User: The target is an archaeal DUF424 domain-containing protein: MSWFFIKLHTSPNGVVLAVCDAELLGKTIEAEDGLKLEVSEKFYGGEKVDEEELIRLLSEASFSNLLGEKAVKIAIDNGFAHPNSVISFGGVPHLIIMHL

The starting minibinder is: MSREVAELVAELEKLVRSVDEAGKSSRARRIAKVMLELAKEFAEEDPDVGAHFLKSYLAYLKAQLRQ

Folding the sequences together gives this model.
């Protein structure tokens, strides 16, 4: 069974759903240009969910920020984004979904 | 605003201008500007959250501009 961390970030201009594969939490990923990204509890460390709940959350979100092979695959397989929208951040699949 | 966040904002502003100069669609330009404003708002509330938004969106926008 695959687990994911999710967190909703609310502002006057929108709500962002942050998602990462559970095993990534607490790791630091370094992009090719030297930019470091900590997979931090502040950004991802809200709620732990399974695949079914993740799919439901993605269907409702206007903005989603996904990090990890498993989370990104779920989004692509369920039609929330095209594979061409996926980037690599330090070898980790990364996807931003925007429904504007 | 922390120095790290300010540097990330400046870099993102430069890339958003590049979206305009690259002749990308009006939708792509609007999205880039909305994401910049969201990143600034989150950075004001929590510099660590804002830095994360900025880093993740910088990487994403750089990849899009290469296409």
């Amino acid at each position: 069974m695959s687990w994911f961390f999710i967190k909703l970030h609310t502002s006057p201009n929108g709500v962002v759903l942050a998602v990462c594969d559970a095993e990534l939490l607490g790791k630091t990923i370094e992009a090719e240009d030297g930019l470091k990204l900590e997979v931090s509890e502040k950004f991802y460390g809200g709620e732990k969910v399974d695949e079914e709940e993740l799919i439901r959350l993605l269907s409702e979100a206007s903005f989603s920020n996904l990090l990890g092979e498993k989370a990104v695959k779920i989004a692509i397989d369920n039609g929330f984004a095209h594979p061409n929208s996926v980037i690599s951040f330090g070898g980790v699949p990364h996807l931003i979904i925007m429904h504007l | 605003m922390s120095r790290e966040v300010a540097e990330l904002v400046a870099e993102l502003e430069k890339l958003v201008r590049s979206v305009d100069e690259a002749g990308k669609s009006s939708r792509a330009r609007r999205i880039a500007k909305v994401m910049l404003e969201l990143a600034k708002e989150f950075a004001e509330e929590d510099p660590d959250v804002g830095a994360h938004f900025l880093k993740s969106y910088l990487a994403y926008l750089k990849a899009q501009l290469r296409q």

Model: All structures and binding effects here are predicted, and none has been measured.

User: What happens with threonine in place of Tyr57 and phenylalanine in place of Ala59? In the binder's third helix, Tyr57 grazes target Ile96 and Ala59 rests on target Phe89.

Model: Predicted affinity is about the same, so the start remains the reference. Phe59 adds target Ala31, Asp33 and Leu35, but Thr57 loses contact and binder Lys62 loses its salt bridge to Asp33. These changes may cancel.

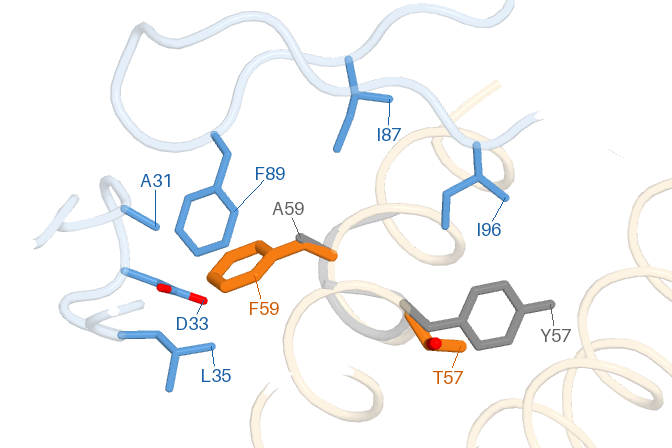
Phe59 and Thr57 with target Asp33, Leu35, Phe89 and Ile96; old side chains are gray, new ones orange and target residues blue. Each close-up shows one of several predicted models, with close polar atoms joined by dashes; the discussion ignores those that don't recur across predictions.

User: And phenylalanine in place of first-helix Leu8, with alanine in place of second-helix Arg27? Leu8 brushes target Leu35, and Arg27 target Met98 and Leu100.

Model: Expected binding hardly changes, and neither edit is kept. Phe8 packs against Leu35 while Ala27 loses contact, perhaps an even trade.

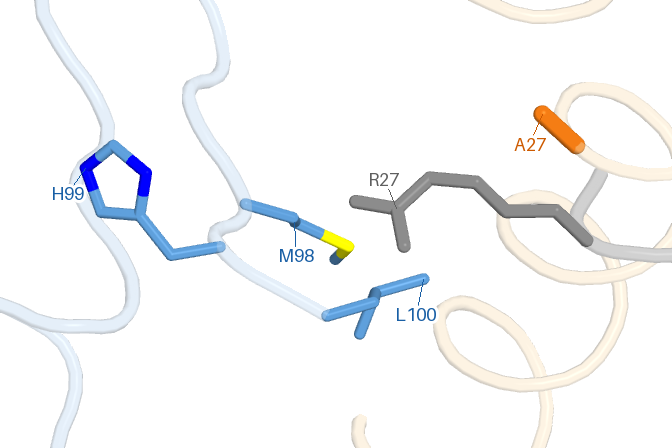
Ala27 with target Met98 and Leu100.

User: What about lysine in place of Ile31 and isoleucine in place of Val34? Both second-helix residues touch target Leu100, and Ile31 also meets target Met98.

Model: Predicted affinity is higher, making this the reference. Lys31 keeps both contacts and hydrogen-bonds to Met98's backbone, while the larger Ile34 adds target Phe63 and Met98. Fuller coverage of this hydrophobic patch may help, though either edit could be responsible.

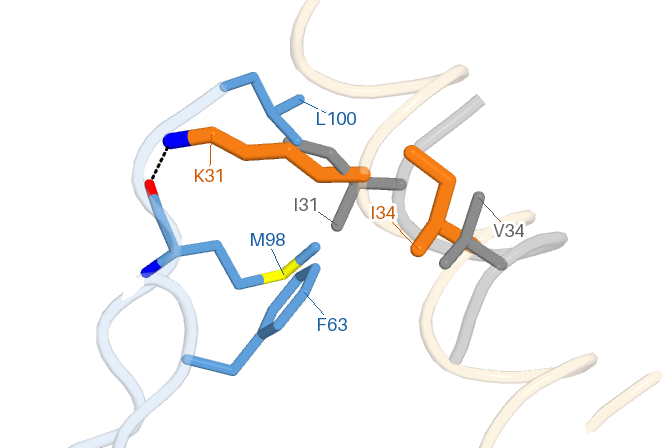
Lys31 and Ile34 with target Phe63, Met98 and Leu100.

User: Nearby, Met35 lies against target Ile96 and Met98. How does tryptophan in place of Met35 fare?

Model: Predicted affinity holds steady, and the reference stays. The bulky ring finds no new partners, and binder Lys31 loses its hydrogen bond.

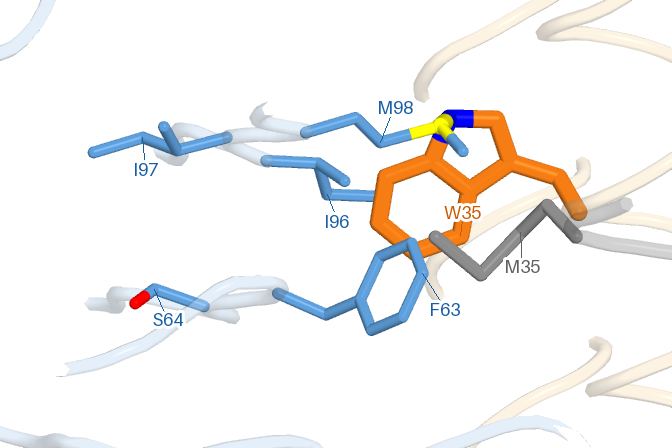
Trp35 with target Ile96 and Met98.

User: Consider aspartate in place of Glu41 and threonine in place of Ser56. Second-helix Glu41 hydrogen-bonds to target Ser11 and Asn13, and third-helix Ser56 to target Asn65.

Model: This is expected to be a stronger binder and becomes the reference. Asp41 keeps both bonds, adding target Pro12 and Asn13's backbone. Thr56 retains Asn65 and reaches target Leu37 and His94. The shorter acid may fit the target loop better, or threonine's extra methyl may improve packing.

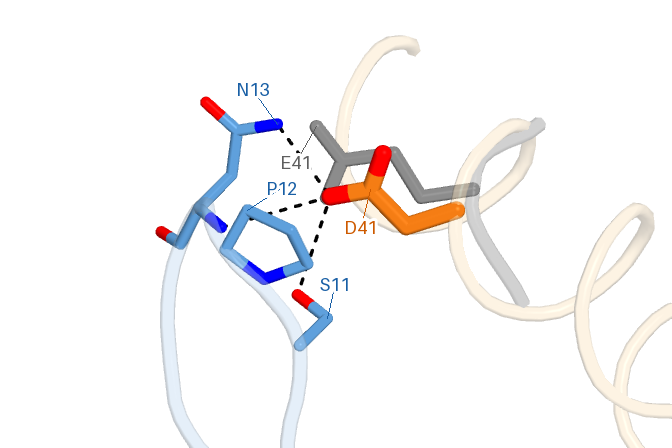
Asp41 with target Ser11, Pro12 and Asn13.

User: What of leucine in place of both Phe42 and Gln64? Second-helix Phe42 covers target His9, Ser11 and Val16, while third-helix Gln64 skims target Asn84 and Ser85.

Model: Predicted affinity is lower, so both are dropped. Leu64 reaches target Ile87, but Leu42 retains only His9. Losing the ring's broad coverage is a plausible cause.

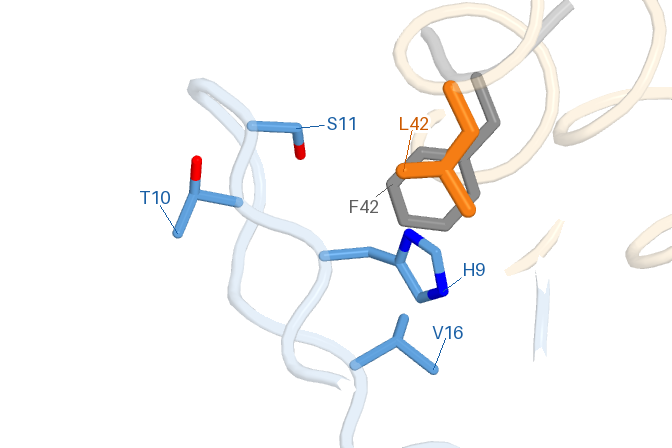
Leu42 with target His9, Ser11 and Val16.

User: Asp46, in the binder's loop between the second and third helices, forms a salt bridge with target Lys42. What about serine in place of Asp46?

Model: Predicted affinity is higher, and Ser46 joins the reference. It makes no lasting target contact, so the contacts don't readily explain the gain. Binder Asp48 still pairs with Lys42, perhaps making a second acid unnecessary.

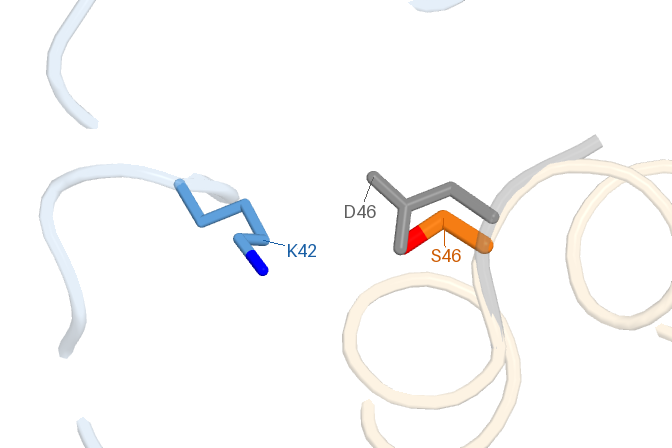
Ser46 with target Lys42.

User: How about glutamate in place of Phe42 and lysine in place of His52? Phe42 spans target His9, Thr10, Ser11 and Val16. Third-helix His52 contacts target Leu37, Phe43 and Tyr44, hydrogen-bonding to Tyr44 and the Glu38 backbone.

Model: This is expected to be a far weaker binder, and the reference stands. No reliable bound arrangement emerges, so new contacts are unknown. Swapping two well-packed rings for charges probably disrupts the interface, but their effects can't be separated.

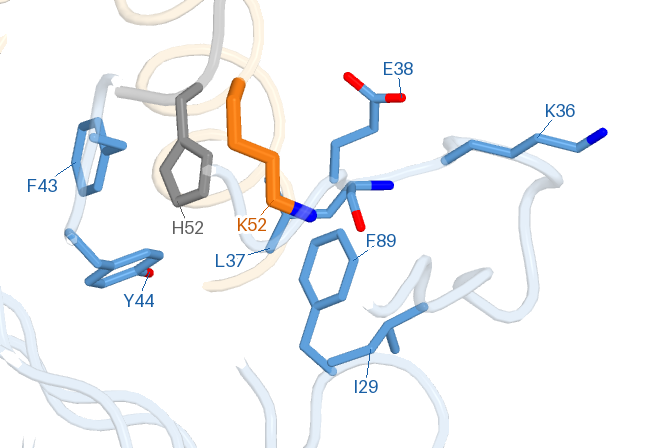
Lys52, overlaid on the reference's pose, with target Leu37, Glu38, Phe43 and Tyr44.

User: And glutamate in place of Lys55? This third-helix lysine lies along target Leu35, Lys36 and Leu37, hydrogen-bonding to Lys36's backbone.

Model: Predicted affinity is much lower, so lysine stays. Glu55 only grazes that strand and target Phe89. It is shorter and cannot donate a hydrogen bond to a backbone carbonyl, which likely explains the loss.

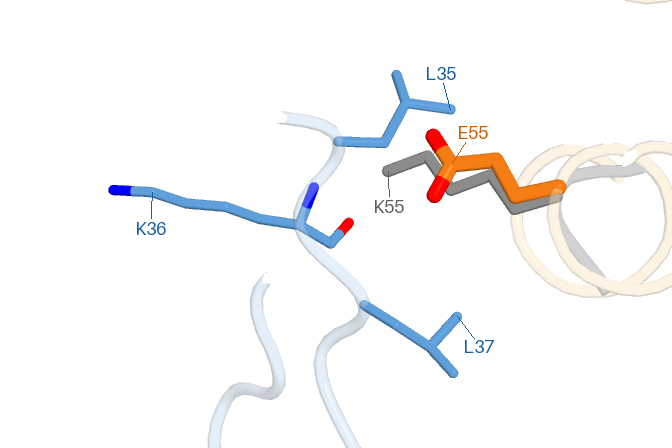
Glu55 with target Leu35, Lys36 and Leu37.

User: What about isoleucine in place of Leu8 and serine in place of second-helix Glu37? They lightly touch target Leu35 and Asn13, respectively.

Model: A far weaker binder is expected, and neither is kept. Ile8 loses contact and Ser37 still brushes Asn13, too little change to explain the drop. Both new residues favor helices less, so the binder's fold might suffer.

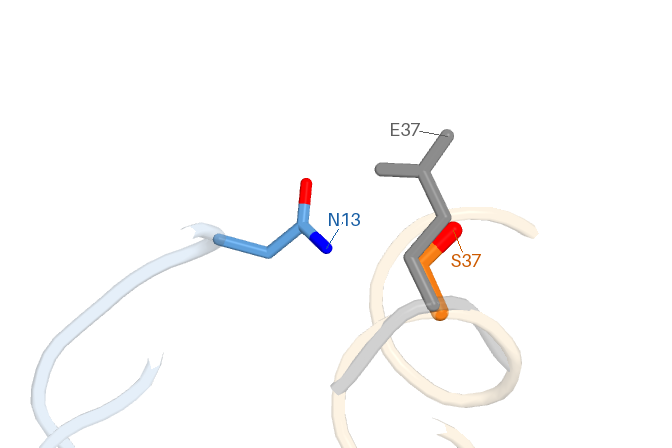
Ser37 with target Asn13.

User: Arg27 still skims target Met98 and Leu100. What does tyrosine in place of Arg27 do?

Model: Predicted affinity is essentially unchanged, as is the reference. Tyr27 hydrogen-bonds to Met98's backbone and packs against Leu100, but these peripheral contacts apparently add little.

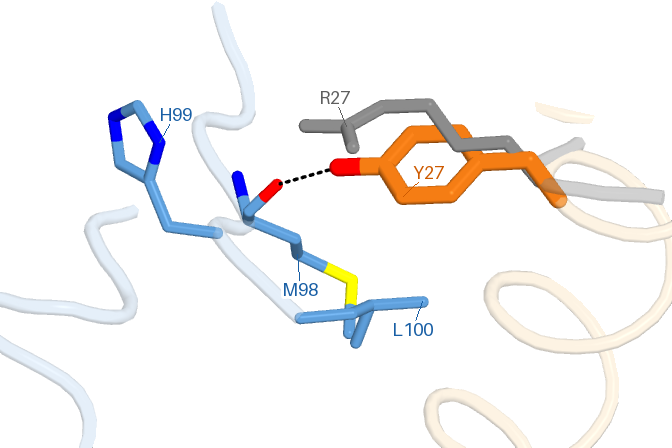
Tyr27 with target Met98 and Leu100.

User: In the third helix, Leu58 has no stable target contact and Ala63 rests on target Ile87. What about arginine in place of Leu58 and serine in place of Ala63?

Model: Predicted affinity is higher, and the reference takes both. Arg58 forms a salt bridge with target Asp33 and packs against target Leu35, whereas Ser63 only brushes Ile87. Arginine's reach and charge are the likelier explanation, though it isn't tested alone.

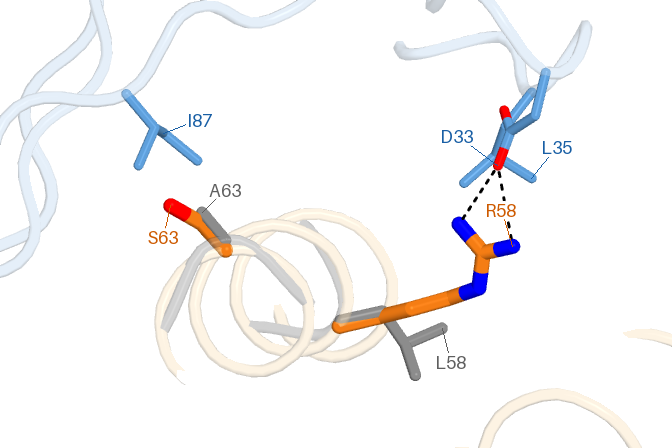
Arg58 and Ser63 with target Asp33, Leu35 and Ile87.

User: And histidine in place of both Leu38 and Arg58? Second-helix Leu38 meets target Asn13, Gly14 and Phe63, while Arg58 holds Asp33 and Leu35.

Model: The design is expected to be a weaker binder and is set aside. His38 loses Gly14, His58 loses both partners, and binder Asp41 lets go of target Ser11. Either edit could be costly.

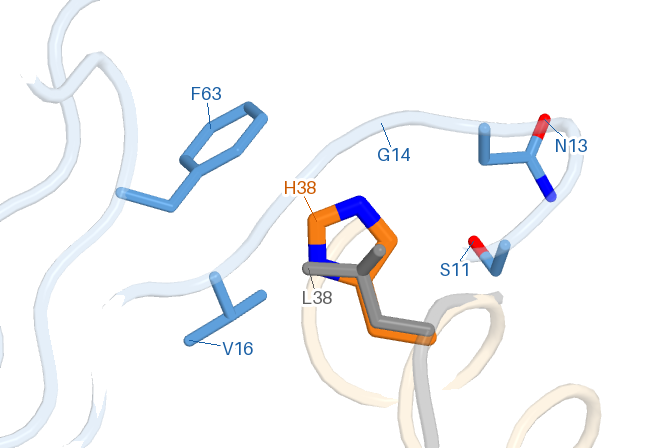
His38 with target Asn13, Gly14 and Phe63.

User: What about glutamate in place of Arg27 and phenylalanine in place of Tyr57? Arg27 grazes target Met98 and Leu100, and Tyr57 now packs against target Ile96.

Model: Predicted affinity is lower, so the reference stays. Glu27 brushes only Leu100. Phe57 keeps Ile96 and gains target Phe63, which binder Ile34 loses. The charge reversal or missing hydroxyl might matter, but the contacts don't settle it.

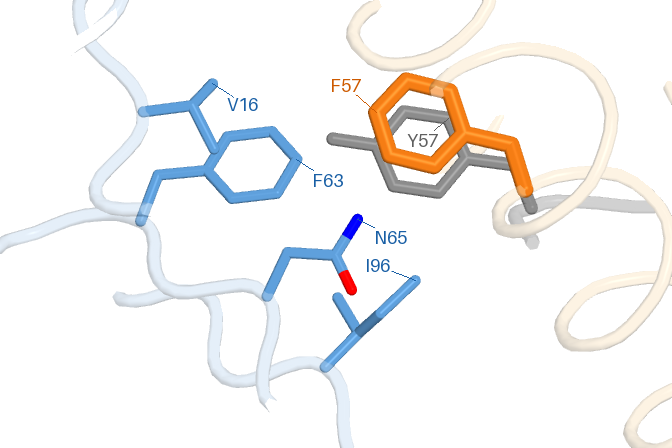
Phe57 with target Phe63 and Ile96.

User: How do asparagine in place of His52 and tryptophan in place of Tyr60 fare? His52 sits against target Leu37, Glu38, Phe43 and Tyr44, and third-helix Tyr60 against target Ile96.

Model: They give lower predicted affinity and are discarded. Asn52 hydrogen-bonds to the backbones of target Glu38 and Ser40 but loses Tyr44, while Trp60 gains no partner. Histidine's ring may fill its site better, though tryptophan's bulk could also contribute.

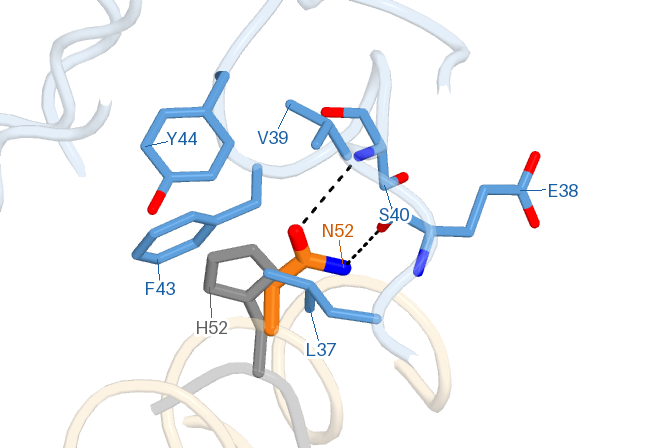
Asn52 with target Glu38, Ser40, Phe43 and Tyr44.

User: What of methionine in place of Leu38, which touches target Asn13, Gly14 and Phe63, and leucine in place of Arg58, the partner of target Asp33 and Leu35?

Model: A weaker binder is expected, so neither carries forward. Met38 trades Gly14 for target Val16, Leu58 loses contact, and binder Asp41 again releases target Ser11. This fits a useful Arg58 salt bridge, but both designs removing it also change Leu38.

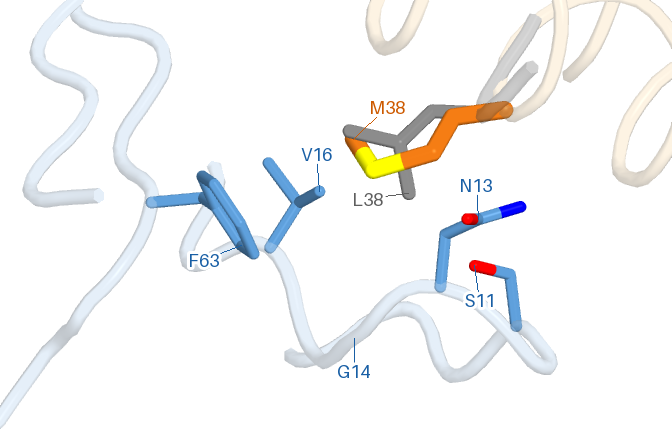
Met38 with target Asn13, Val16 and Phe63.

User: And histidine in place of Phe53, with glycine in place of Ser63? In the third helix, Phe53 contacts target His9, Val16, Phe43 and Asn65, while Ser63 skims target Ile87.

Model: Predicted affinity stays level, and the reference remains. His53 keeps all but Asn65, suggesting another flat ring can serve. Gly63 still grazes Ile87.

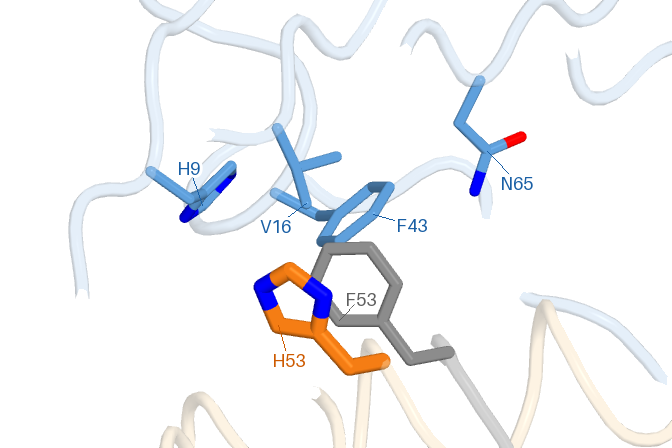
His53 with target His9, Val16, Phe43 and Asn65.

User: What about alanine in place of Asp20, a first-helix residue with no lasting target contact?

Model: Expected binding is about the same, and the edit isn't kept. Ala20 also stays clear of the target, which probably explains it.

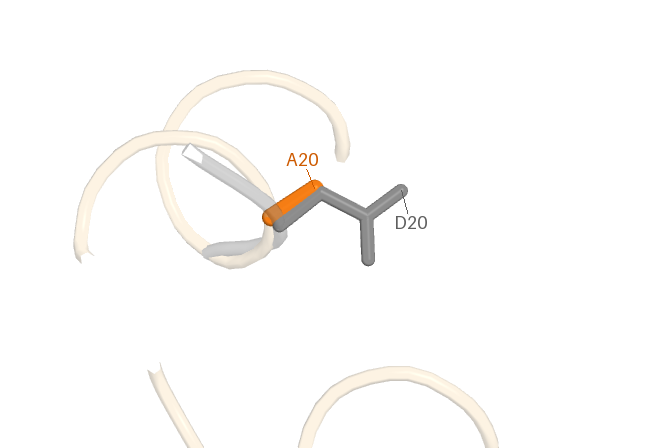
Ala20, with no target residue close enough to show.

User: Which design is best overall?

Model: The one combining Lys31, Ile34, Asp41, Ser46, Thr56, Arg58 and Ser63. Its predicted affinity is much higher than the start's, and its interface is confidently modelled.

Its sequence is: MSREVAELVAELEKLVRSVDEAGKSSRARRKAKIMLELAKDFAEESPDVGAHFLKTYRAYLKSQLRQ

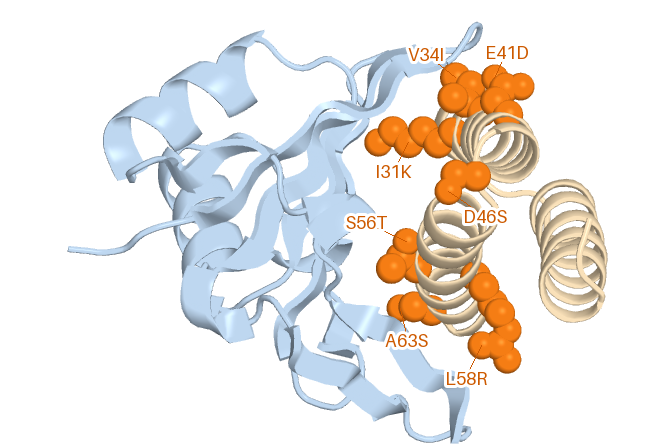
The final complex, target pale blue and binder pale orange, with changed side chains as orange spheres.

User: What does this target want from a binder?

Model: The predictions favor an interface carried by the binder's second and third helices. The clearest preference is Lys55, packing along target Leu35 to Leu37 and bonding to the backbone.

Mostly from paired edits, they also favor rings at binder positions 42 and 53 over target His9 and Val16, and His52 against target Phe43 and Tyr44. Hydrophobic Ile34 and Leu38 suit target Phe63, with Lys31 and Met35 covering target Met98. Short, polar Asp41 suits target Ser11 and Asn13, and Thr56 fits against target Leu37 and His94. Arg58 and Lys62 complement target Asp33, while Asp48 pairs with target Lys42, with serine preferred over another acid at binder position 46.

The predictions argue against glutamate at binder position 55, charges at 42 and 52 together, and Ile8 combined with Ser37. Extra bulk at 35 or extra contacts at 27 bring no predicted gain.